# Side-chain substitutions in a minibinder

The target was a cyclic nucleotide-binding domain-containing protein from Sphingobacterium, possibly represented here by a single domain.

Target sequence: MFNQLFENLFPLPEAARSKLFAHFEQVEFKRGDYVIKEGDYSSNLFVIESGLIRQYGWSKKGEFTQWIGTANHFVTDLASFIFDVPSKWNFQCISDCRMYCLSKSDYQKMESEVVEWNKFEKAFLAKCFGAMEQRISDFICLTAEERYQQYFEQYKSLFYQIPLQYIASVLGMSPETLSRIRAKMSS

Starting binder sequence: DDDDERWYELIRAMIEFIVKKYAKKRPGIDPEETVDKIMDHLDDLNLLGKTGFFSLLNSFAFQ

Structure prediction before any mutation:
Amino acid sequence: MFNQLFENLFPLPEAARSKLFAHFEQVEFKRGDYVIKEGDYSSNLFVIESGLIRQYGWSKKGEFTQWIGTANHFVTDLASFIFDVPSKWNFQCISDCRMYCLSKSDYQKMESEVVEWNKFEKAFLAKCFGAMEQRISDFICLTAEERYQQYFEQYKSLFYQIPLQYIASVLGMSPETLSRIRAKMSS
Amino acid sequence: DDDDERWYELIRAMIEFIVKKYAKKRPGIDPEETVDKIMDHLDDLNLLGKTGFFSLLNSFAFQ
């Protein structure tokens, strides 16, 4: 099961992918645990096997939720991981989570030992840019109701496991507006 | 190392690129006004700077 997920997440030759998989360790977190905590240095890259994780930080107006991750998503604080600075973000389990963990030191071994690693990193960063572009496009081109519908279709039954205020933050609307849209759509 | 002016300019240029790309898909959008609104929103979230830039990249959506 997870070996096929690895093929999709890490489009590398089979020998390199098998070597990479051997460096990942399975770890478990309970609901409420912090995978990465603000102010800490992020020294790991995670892949979610199961569960829900909230990325949140602080704005001038208070706490805000940037992203909700689930199965097949990567978790790290990119700035902390790349530049060795303290994390700006909290990544907190909002359910029990099972994850795979790659240390930064093992990540660096893959950089030096796998000739294809740079192509993989480029592809990964391109996907990150694509996701950011899509999020901006959604705010420009979609109404609040359309963003809700798209998000609901993405998460399906998992949608109901995520506190409404976190979803509202991710979608750029108030909890009251989200609640009204949800009530309208369910009738 | 944290030259907020340079990071602001990079973020703005990136937003301008994206907005101009999608302005053609939705007639009636004023590109300059839209860029300004997005930049104001990012400022409200404290995302204009080095860590803000990588926070915009930190959305890991796969599949």

All structures and changes in binding described here were computed, and none was confirmed by measurement.

## Step 1: Positions 50, 54, 56 and 58

Changing lysine 50 to proline, phenylalanine 54 to leucine, leucine 56 to phenylalanine and asparagine 58 to serine, all in the binder's third helix, left predicted binding about the same. The starting design remained the running best.

Pro50 lost contact with the target's Phe83, and Ser58 lacked the asparagine's hydrogen bonds to the target backbone at Thr76 and Leu78. However, Leu54 still lay against the target's Ala79 and Phe83, while Phe56 kept Met132 and added Gln66. Gains and losses may have cancelled.

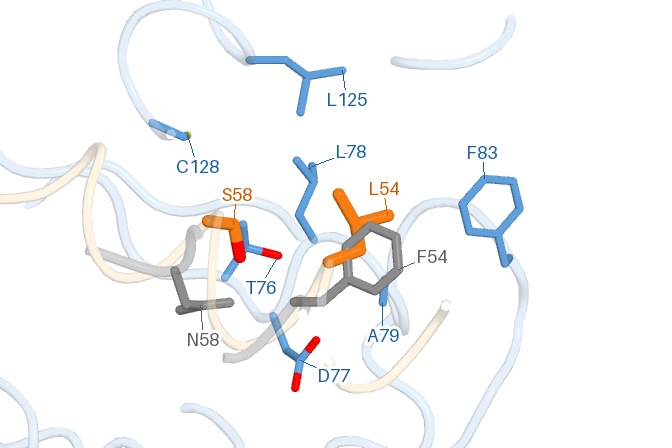
Phenylalanine 54 to leucine and asparagine 58 to serine, with old side chains in gray, new ones in orange and target residues, including Leu78, Ala79 and Phe83, in blue. Dashes in these pictures mark polar contacts in a single prediction; the description keeps to bonds found in a majority of the models.

## Step 2: Position 14

Methionine 14 to isoleucine, in the first helix, had no clear effect on expected affinity and was not kept. Methionine had touched the target's Phe129 and Met132, whereas the shorter, branched isoleucine reached only Phe129. The contact with Met132 therefore seemed dispensable.

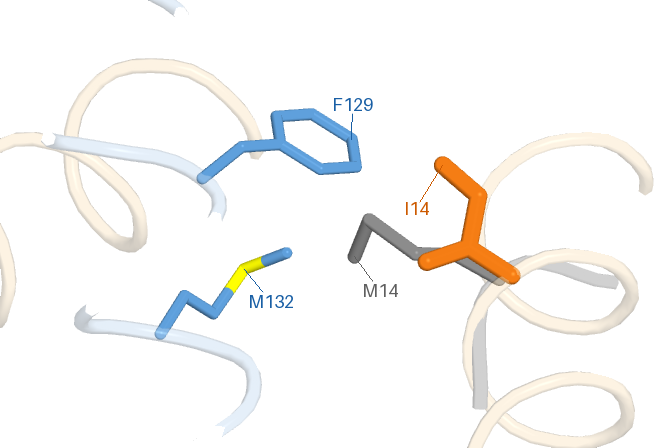
Methionine 14 to isoleucine beside the target's Phe129 and Met132.

## Step 3: Position 54

Phenylalanine 54 to histidine was predicted to impair binding and was discarded. The phenyl ring had rested on the target's Ala79, Ile82 and Phe83, but the variant could not be placed reliably. This nonpolar patch probably offered histidine's ring nitrogens little to replace their hydrogen bonds with water.

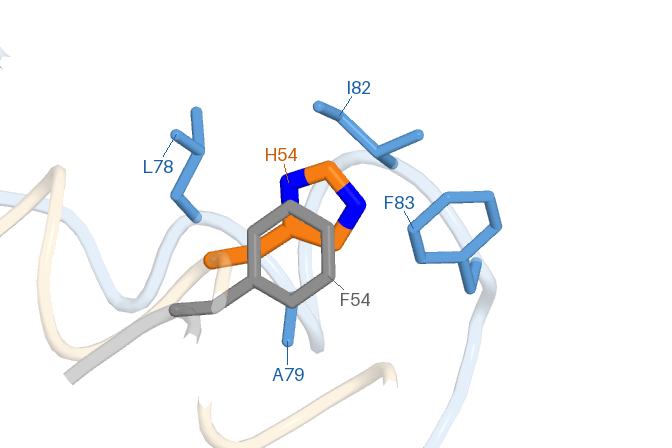
Phenylalanine 54 to histidine near the target's Ala79, Ile82 and Phe83.

## Step 4: Position 45

Leucine 45 to arginine, in the second helix, was expected to enhance affinity, and this variant became the running best.

Arginine preserved leucine's packing against the target's Phe64 and added a hydrogen bond to Gln66. Its hydrocarbon stem and polar tip plausibly suited a strand presenting both aromatic and amide side chains. The binder's Asp44 also gained a hydrogen bond to the target's Ser59.

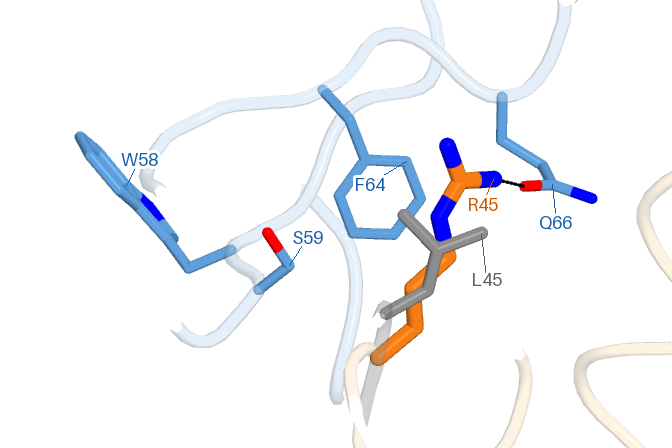
Leucine 45 to arginine with the target's Phe64 and Gln66.

## Step 5: Positions 47, 53, 59 and 62

A variant combining leucine 47 to glutamate, phenylalanine 53 to isoleucine, serine 59 to aspartate and phenylalanine 62 to tryptophan greatly underperformed the running best in silico and was dropped.

On the target, Leu47 had contacted Lys88 and Trp89, Phe53 had met Phe129, the binder's Ser59 had touched Gln66, and Phe62 had lain against His73 and Phe74. Two new charges and two reshaped side chains may have disrupted this fit, but the model was too uncertain to show how.

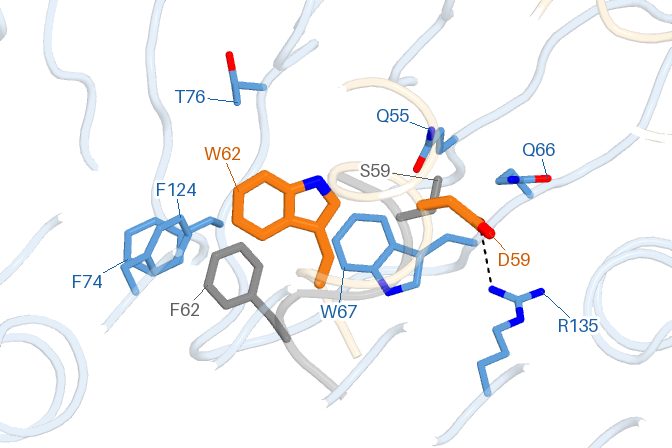
Serine 59 to aspartate and phenylalanine 62 to tryptophan near the target's Gln66, Trp67 and Phe74.

## Step 6: Position 62

Phenylalanine 62 to asparagine, in the binder's C-terminal tail, was expected to reduce affinity and was not adopted. Phe62 had packed against the target's His73 and Phe74, with its backbone hydrogen bonded to His73. No dependable arrangement emerged for the variant. In this sequence, the small amide perhaps failed to compensate for the lost ring.

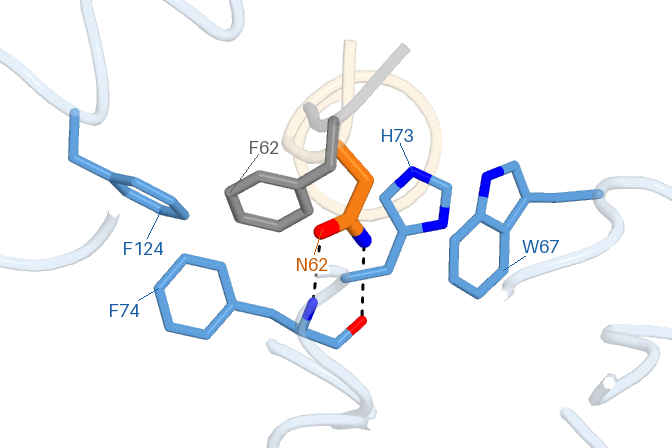
Phenylalanine 62 to asparagine beside the target's Trp67, His73 and Phe74.

## Step 7: Positions 29, 45, 47 and 57

Together, isoleucine 29 to serine, arginine 45 to glutamate, leucine 47 to glycine and leucine 57 to serine were predicted to impair binding severely. The running best stood.

The binder's Ile29 had covered the target's Ile140, and Leu57 had nestled against Cys128, Phe129 and Met132. Serines would fill these sites poorly, glycine removed the side chain facing the target's Trp89, and glutamate reversed the charge beside Phe64. Any of these could have contributed, and the new contacts remained unresolved.

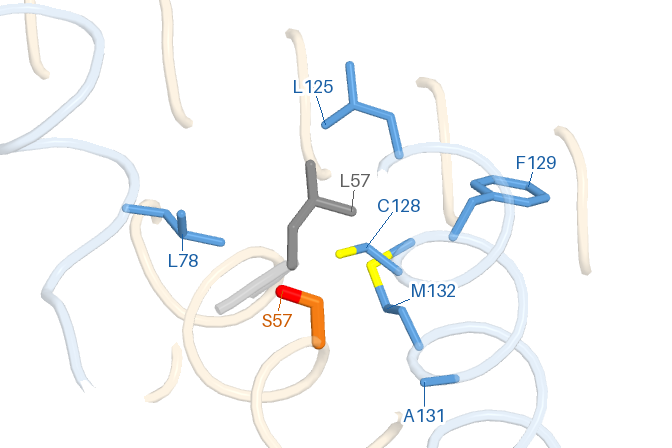
Leucine 57 to serine near the target's Cys128, Phe129 and Met132.

## Step 8: Positions 54 and 60

Expected affinity fell sharply with phenylalanine 54 to glutamate and phenylalanine 60 to leucine, so neither was kept.

Glutamate brought a charge to the position facing the target's nonpolar Ala79, Ile82 and Phe83, a likely mismatch given step 3. Leucine offered less surface where the binder's Phe60 had spanned the target's Ala131, Met132 and Arg135. The variant gave no trustworthy structure, and the two effects could not be separated.

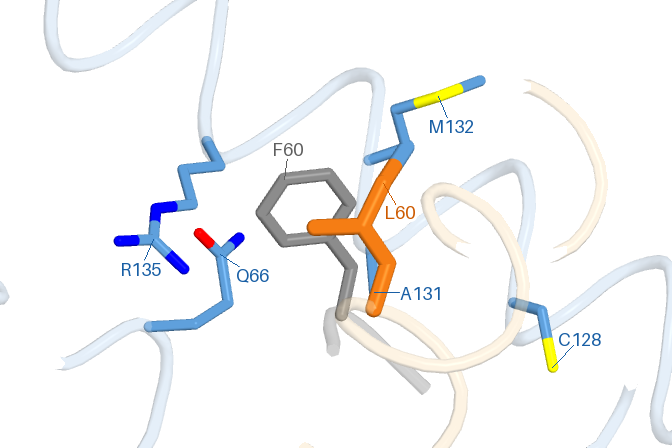
Phenylalanine 60 to leucine beside the target's Ala131, Met132 and Arg135.

## Step 9: Position 47

Leucine 47 to glutamine, in the loop before the third helix, made little difference in silico and was not carried forward. Leucine had leaned on the target's Lys88 and Trp89, while glutamine only grazed Trp89. The binder's Phe54 picked up the target's Leu78, so either the loop contact mattered little or its loss was offset.

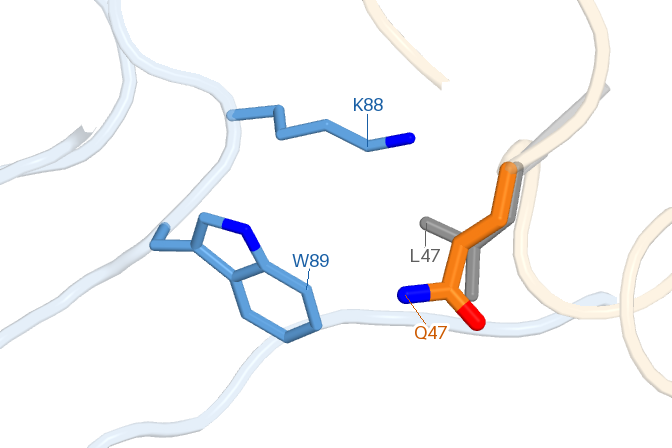
Leucine 47 to glutamine with the target's Lys88 and Trp89.

## Step 10: Positions 53 and 56

Phenylalanine 53 to histidine with leucine 56 to glutamine was predicted to impair binding greatly, and the pair was rejected. The binder's Phe53 had packed against the target's Phe129, and Leu56 had brushed Met132. Although the variant's placement was uncertain, two polar side chains probably suited this hydrophobic helix face poorly.

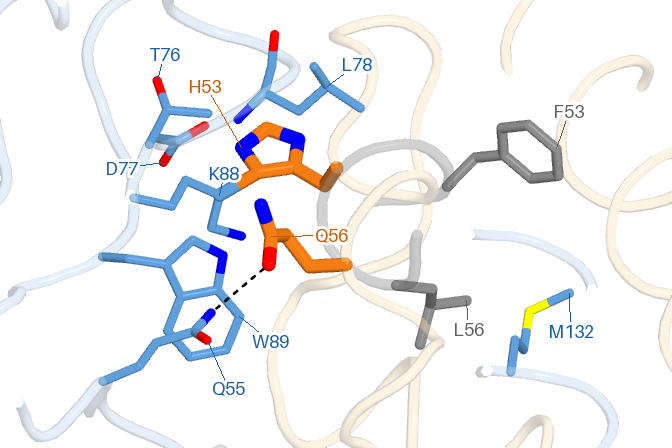
Phenylalanine 53 to histidine and leucine 56 to glutamine near the target's Trp89 and Met132.

## Step 11: Positions 22, 45, 53 and 56

The combination of tyrosine 22 to isoleucine, arginine 45 to lysine, phenylalanine 53 to alanine and leucine 56 to histidine underperformed in silico and was set aside.

The binder's Tyr22 had hydrogen bonded to the target's Glu133 and packed against Ser137 and Cys141. Isoleucine could not supply that bond, and alanine removed the ring facing the target's Phe129. Lysine kept the charge near Phe64, while histidine added polarity near Met132. Without a reliable model, no single cause stood out.

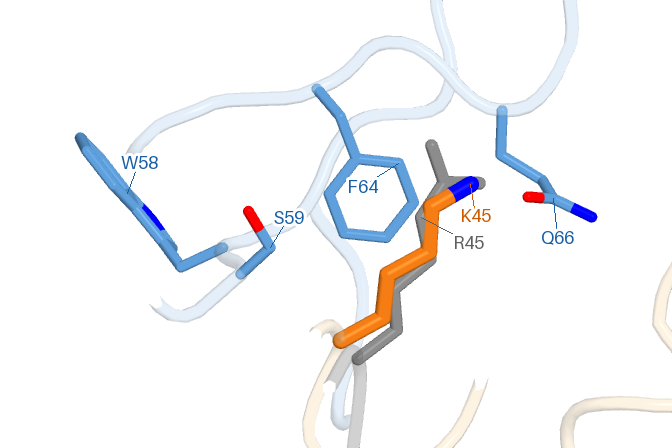
Arginine 45 to lysine beside the target's Phe64 and Gln66.

## Step 12: Positions 27, 41, 56 and 58

Proline 27 to aspartate, histidine 41 to glutamate, leucine 56 to tyrosine and asparagine 58 to glycine were jointly predicted to improve binding. All four entered the running best.

Tyr56 settled against the target's Met132, which leucine had only skimmed, while Gly58 gave up the hydrogen bonds to the backbone of Thr76 and Leu78. Glu41 came lightly into contact with the target's Lys61, and loop position 27 still had no lasting partner. The binder's Asp44 traded its hydrogen bond to the target's Ser59 for a salt bridge with Lys60. Fuller packing and complementary charges may both have helped, but no substitution was tested alone.

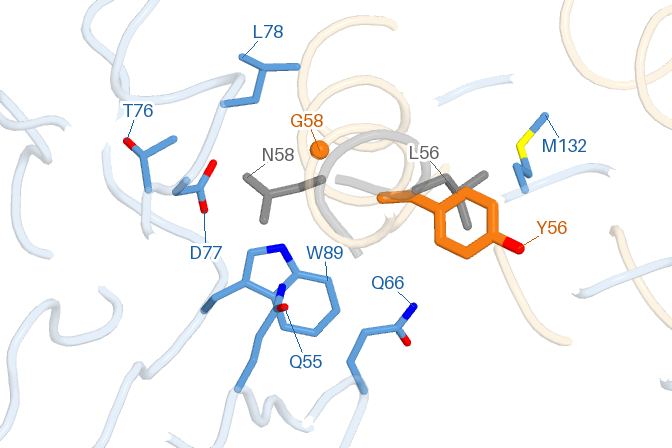
Leucine 56 to tyrosine and asparagine 58 to glycine near the target's Thr76, Leu78 and Met132.

## Step 13: Position 62

Phenylalanine 62 to leucine left expected affinity essentially unchanged, so phenylalanine stayed. Where the ring had touched the target's His73 and Phe74, leucine met Trp67, Phe74 and Phe91. The tail apparently found an alternative resting place among these aromatic residues.

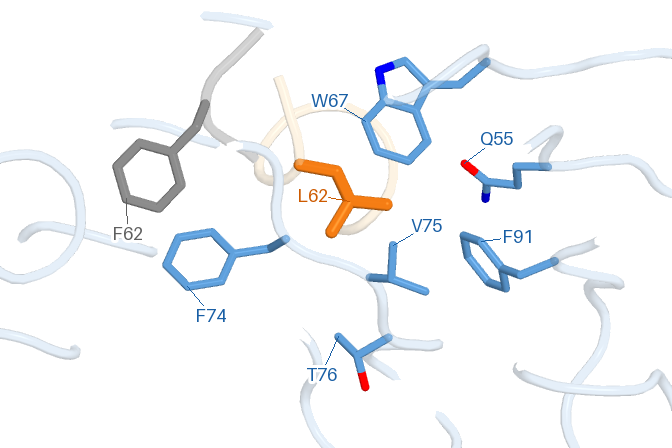
Phenylalanine 62 to leucine near the target's Trp67, Phe74 and Phe91, with the old binder overlaid on the new pose.

## Step 14: Positions 22, 50, 53 and 60

A large loss of affinity was expected from tyrosine 22 to glutamate, lysine 50 to tyrosine, phenylalanine 53 to tyrosine and phenylalanine 60 to tyrosine. None was retained.

Glu22 replaced a hydrogen bond donor to the target's Glu133 with a potentially repulsive charge. Tyr50 added bulk by the target's Phe83, and the other tyrosines introduced hydroxyls where both phenylalanines had packed against Met132. These explanations remained tentative because the complex could not be modelled with confidence.

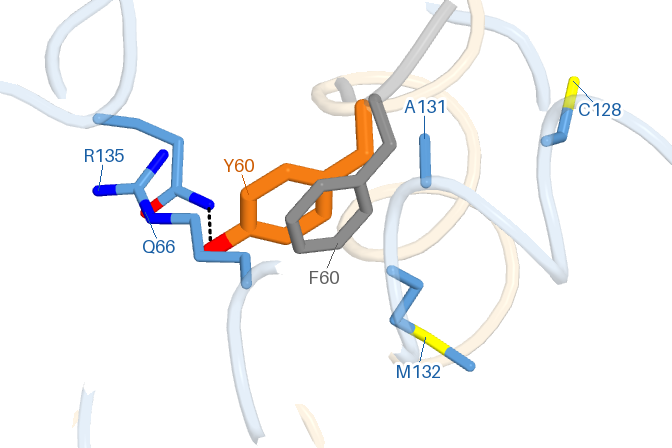
Phenylalanine 60 to tyrosine beside the target's Cys128, Ala131, Met132 and Arg135.

## Step 15: Positions 54 and 63

With phenylalanine 54 to tyrosine and glutamine 63 to tryptophan, the design performed about as well as the running best in silico and did not replace it.

Tyr54 kept the contacts with the target's Ala79 and Phe83, suggesting that a hydroxyl was tolerable on an otherwise nonpolar ring. The terminal Trp63 reached the target's Trp67, Ala131 and Arg135, where glutamine had made no stable contact. Extra packing thus brought no clear predicted gain.

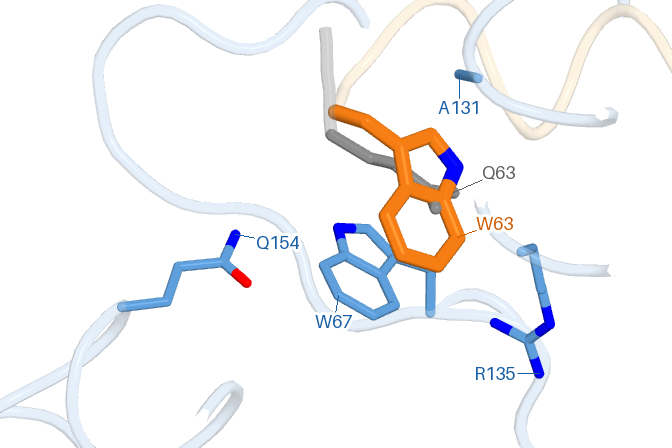
Glutamine 63 to tryptophan with the target's Trp67, Ala131 and Arg135.

## Step 16: Positions 26 and 62

Arginine 26 to lysine together with phenylalanine 62 to asparagine was predicted to improve binding greatly, making this the running best.

Asn62 kept the contacts with the target's His73 and Phe74, added Trp67, and hydrogen bonded to the backbone of Phe74, an interaction well suited to an amide. Lys26, in the loop after the first helix, lost arginine's hydrogen bonds to the target backbone at Ile140 and Cys141 and found no replacement.

The same asparagine had underperformed in step 6, so its effect probably depended on Lys26 or the step 12 substitutions. The contacts did not explain the size of the gain, and neither substitution could be credited alone.

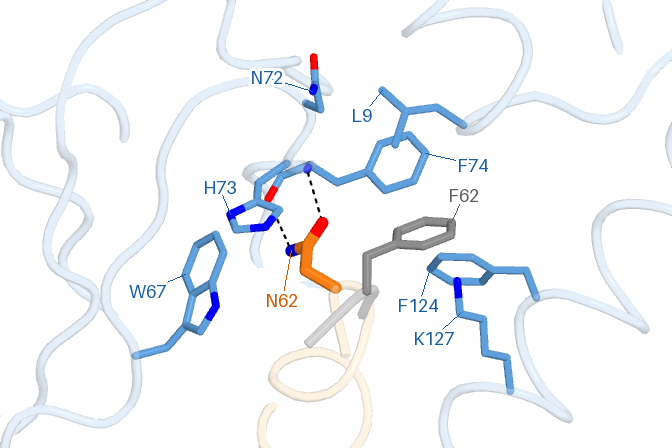
Phenylalanine 62 to asparagine beside the target's Trp67, His73 and Phe74.

## The resulting design

The best design overall carried the substitutions from steps 4, 12 and 16. It far outperformed the starting design in silico, with a confidently modelled interface.

Final binder sequence: DDDDERWYELIRAMIEFIVKKYAKKKDGIDPEETVDKIMDELDDRNLLGKTGFFSYLGSFANQ

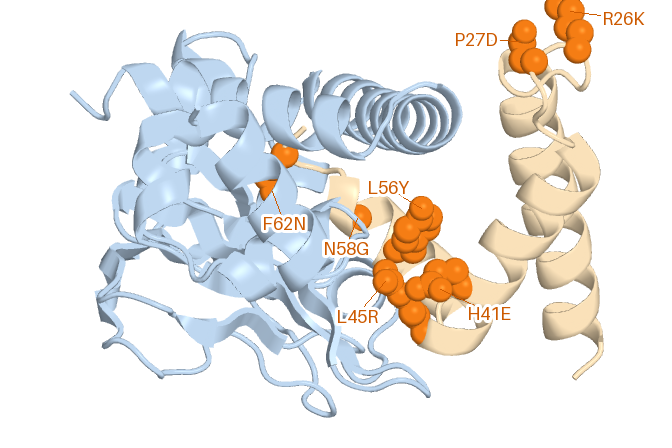
The final complex, with the target in pale blue, the binder in pale orange and side chains that differ from the start as orange spheres.

## What the predictions favored

The predictions favored hydrophobic coverage of the target helix running from Phe124 to Cys141. The binder's Phe53, Leu57 and Phe60 packed around the target's Cys128, Phe129 and Met132, joined by Tyr56, while Val19, Tyr22 and Ile29 covered Ile140. The binder's Lys21 and Tyr22 supplied polar partners for Glu133. Every variant altering position 22, 53, 57 or 60 underperformed, although always with other substitutions present.

Binder position 54, facing the target's Ala79 and Phe83, suited a largely nonpolar side chain: phenylalanine or, in combinations, leucine or tyrosine. Arginine was favored at position 45 beside the target's Phe64, although its hydrogen bond to Gln66 was absent from the final model. The binder's Asp44 complemented the target's Lys60. Asparagine at position 62 could bond to the target backbone, but was favored only in the final sequence context.

Positions 14, 47 and 58 appeared more forgiving. The predictions argued chiefly against putting charged, small or strongly polar side chains on the target's hydrophobic patches.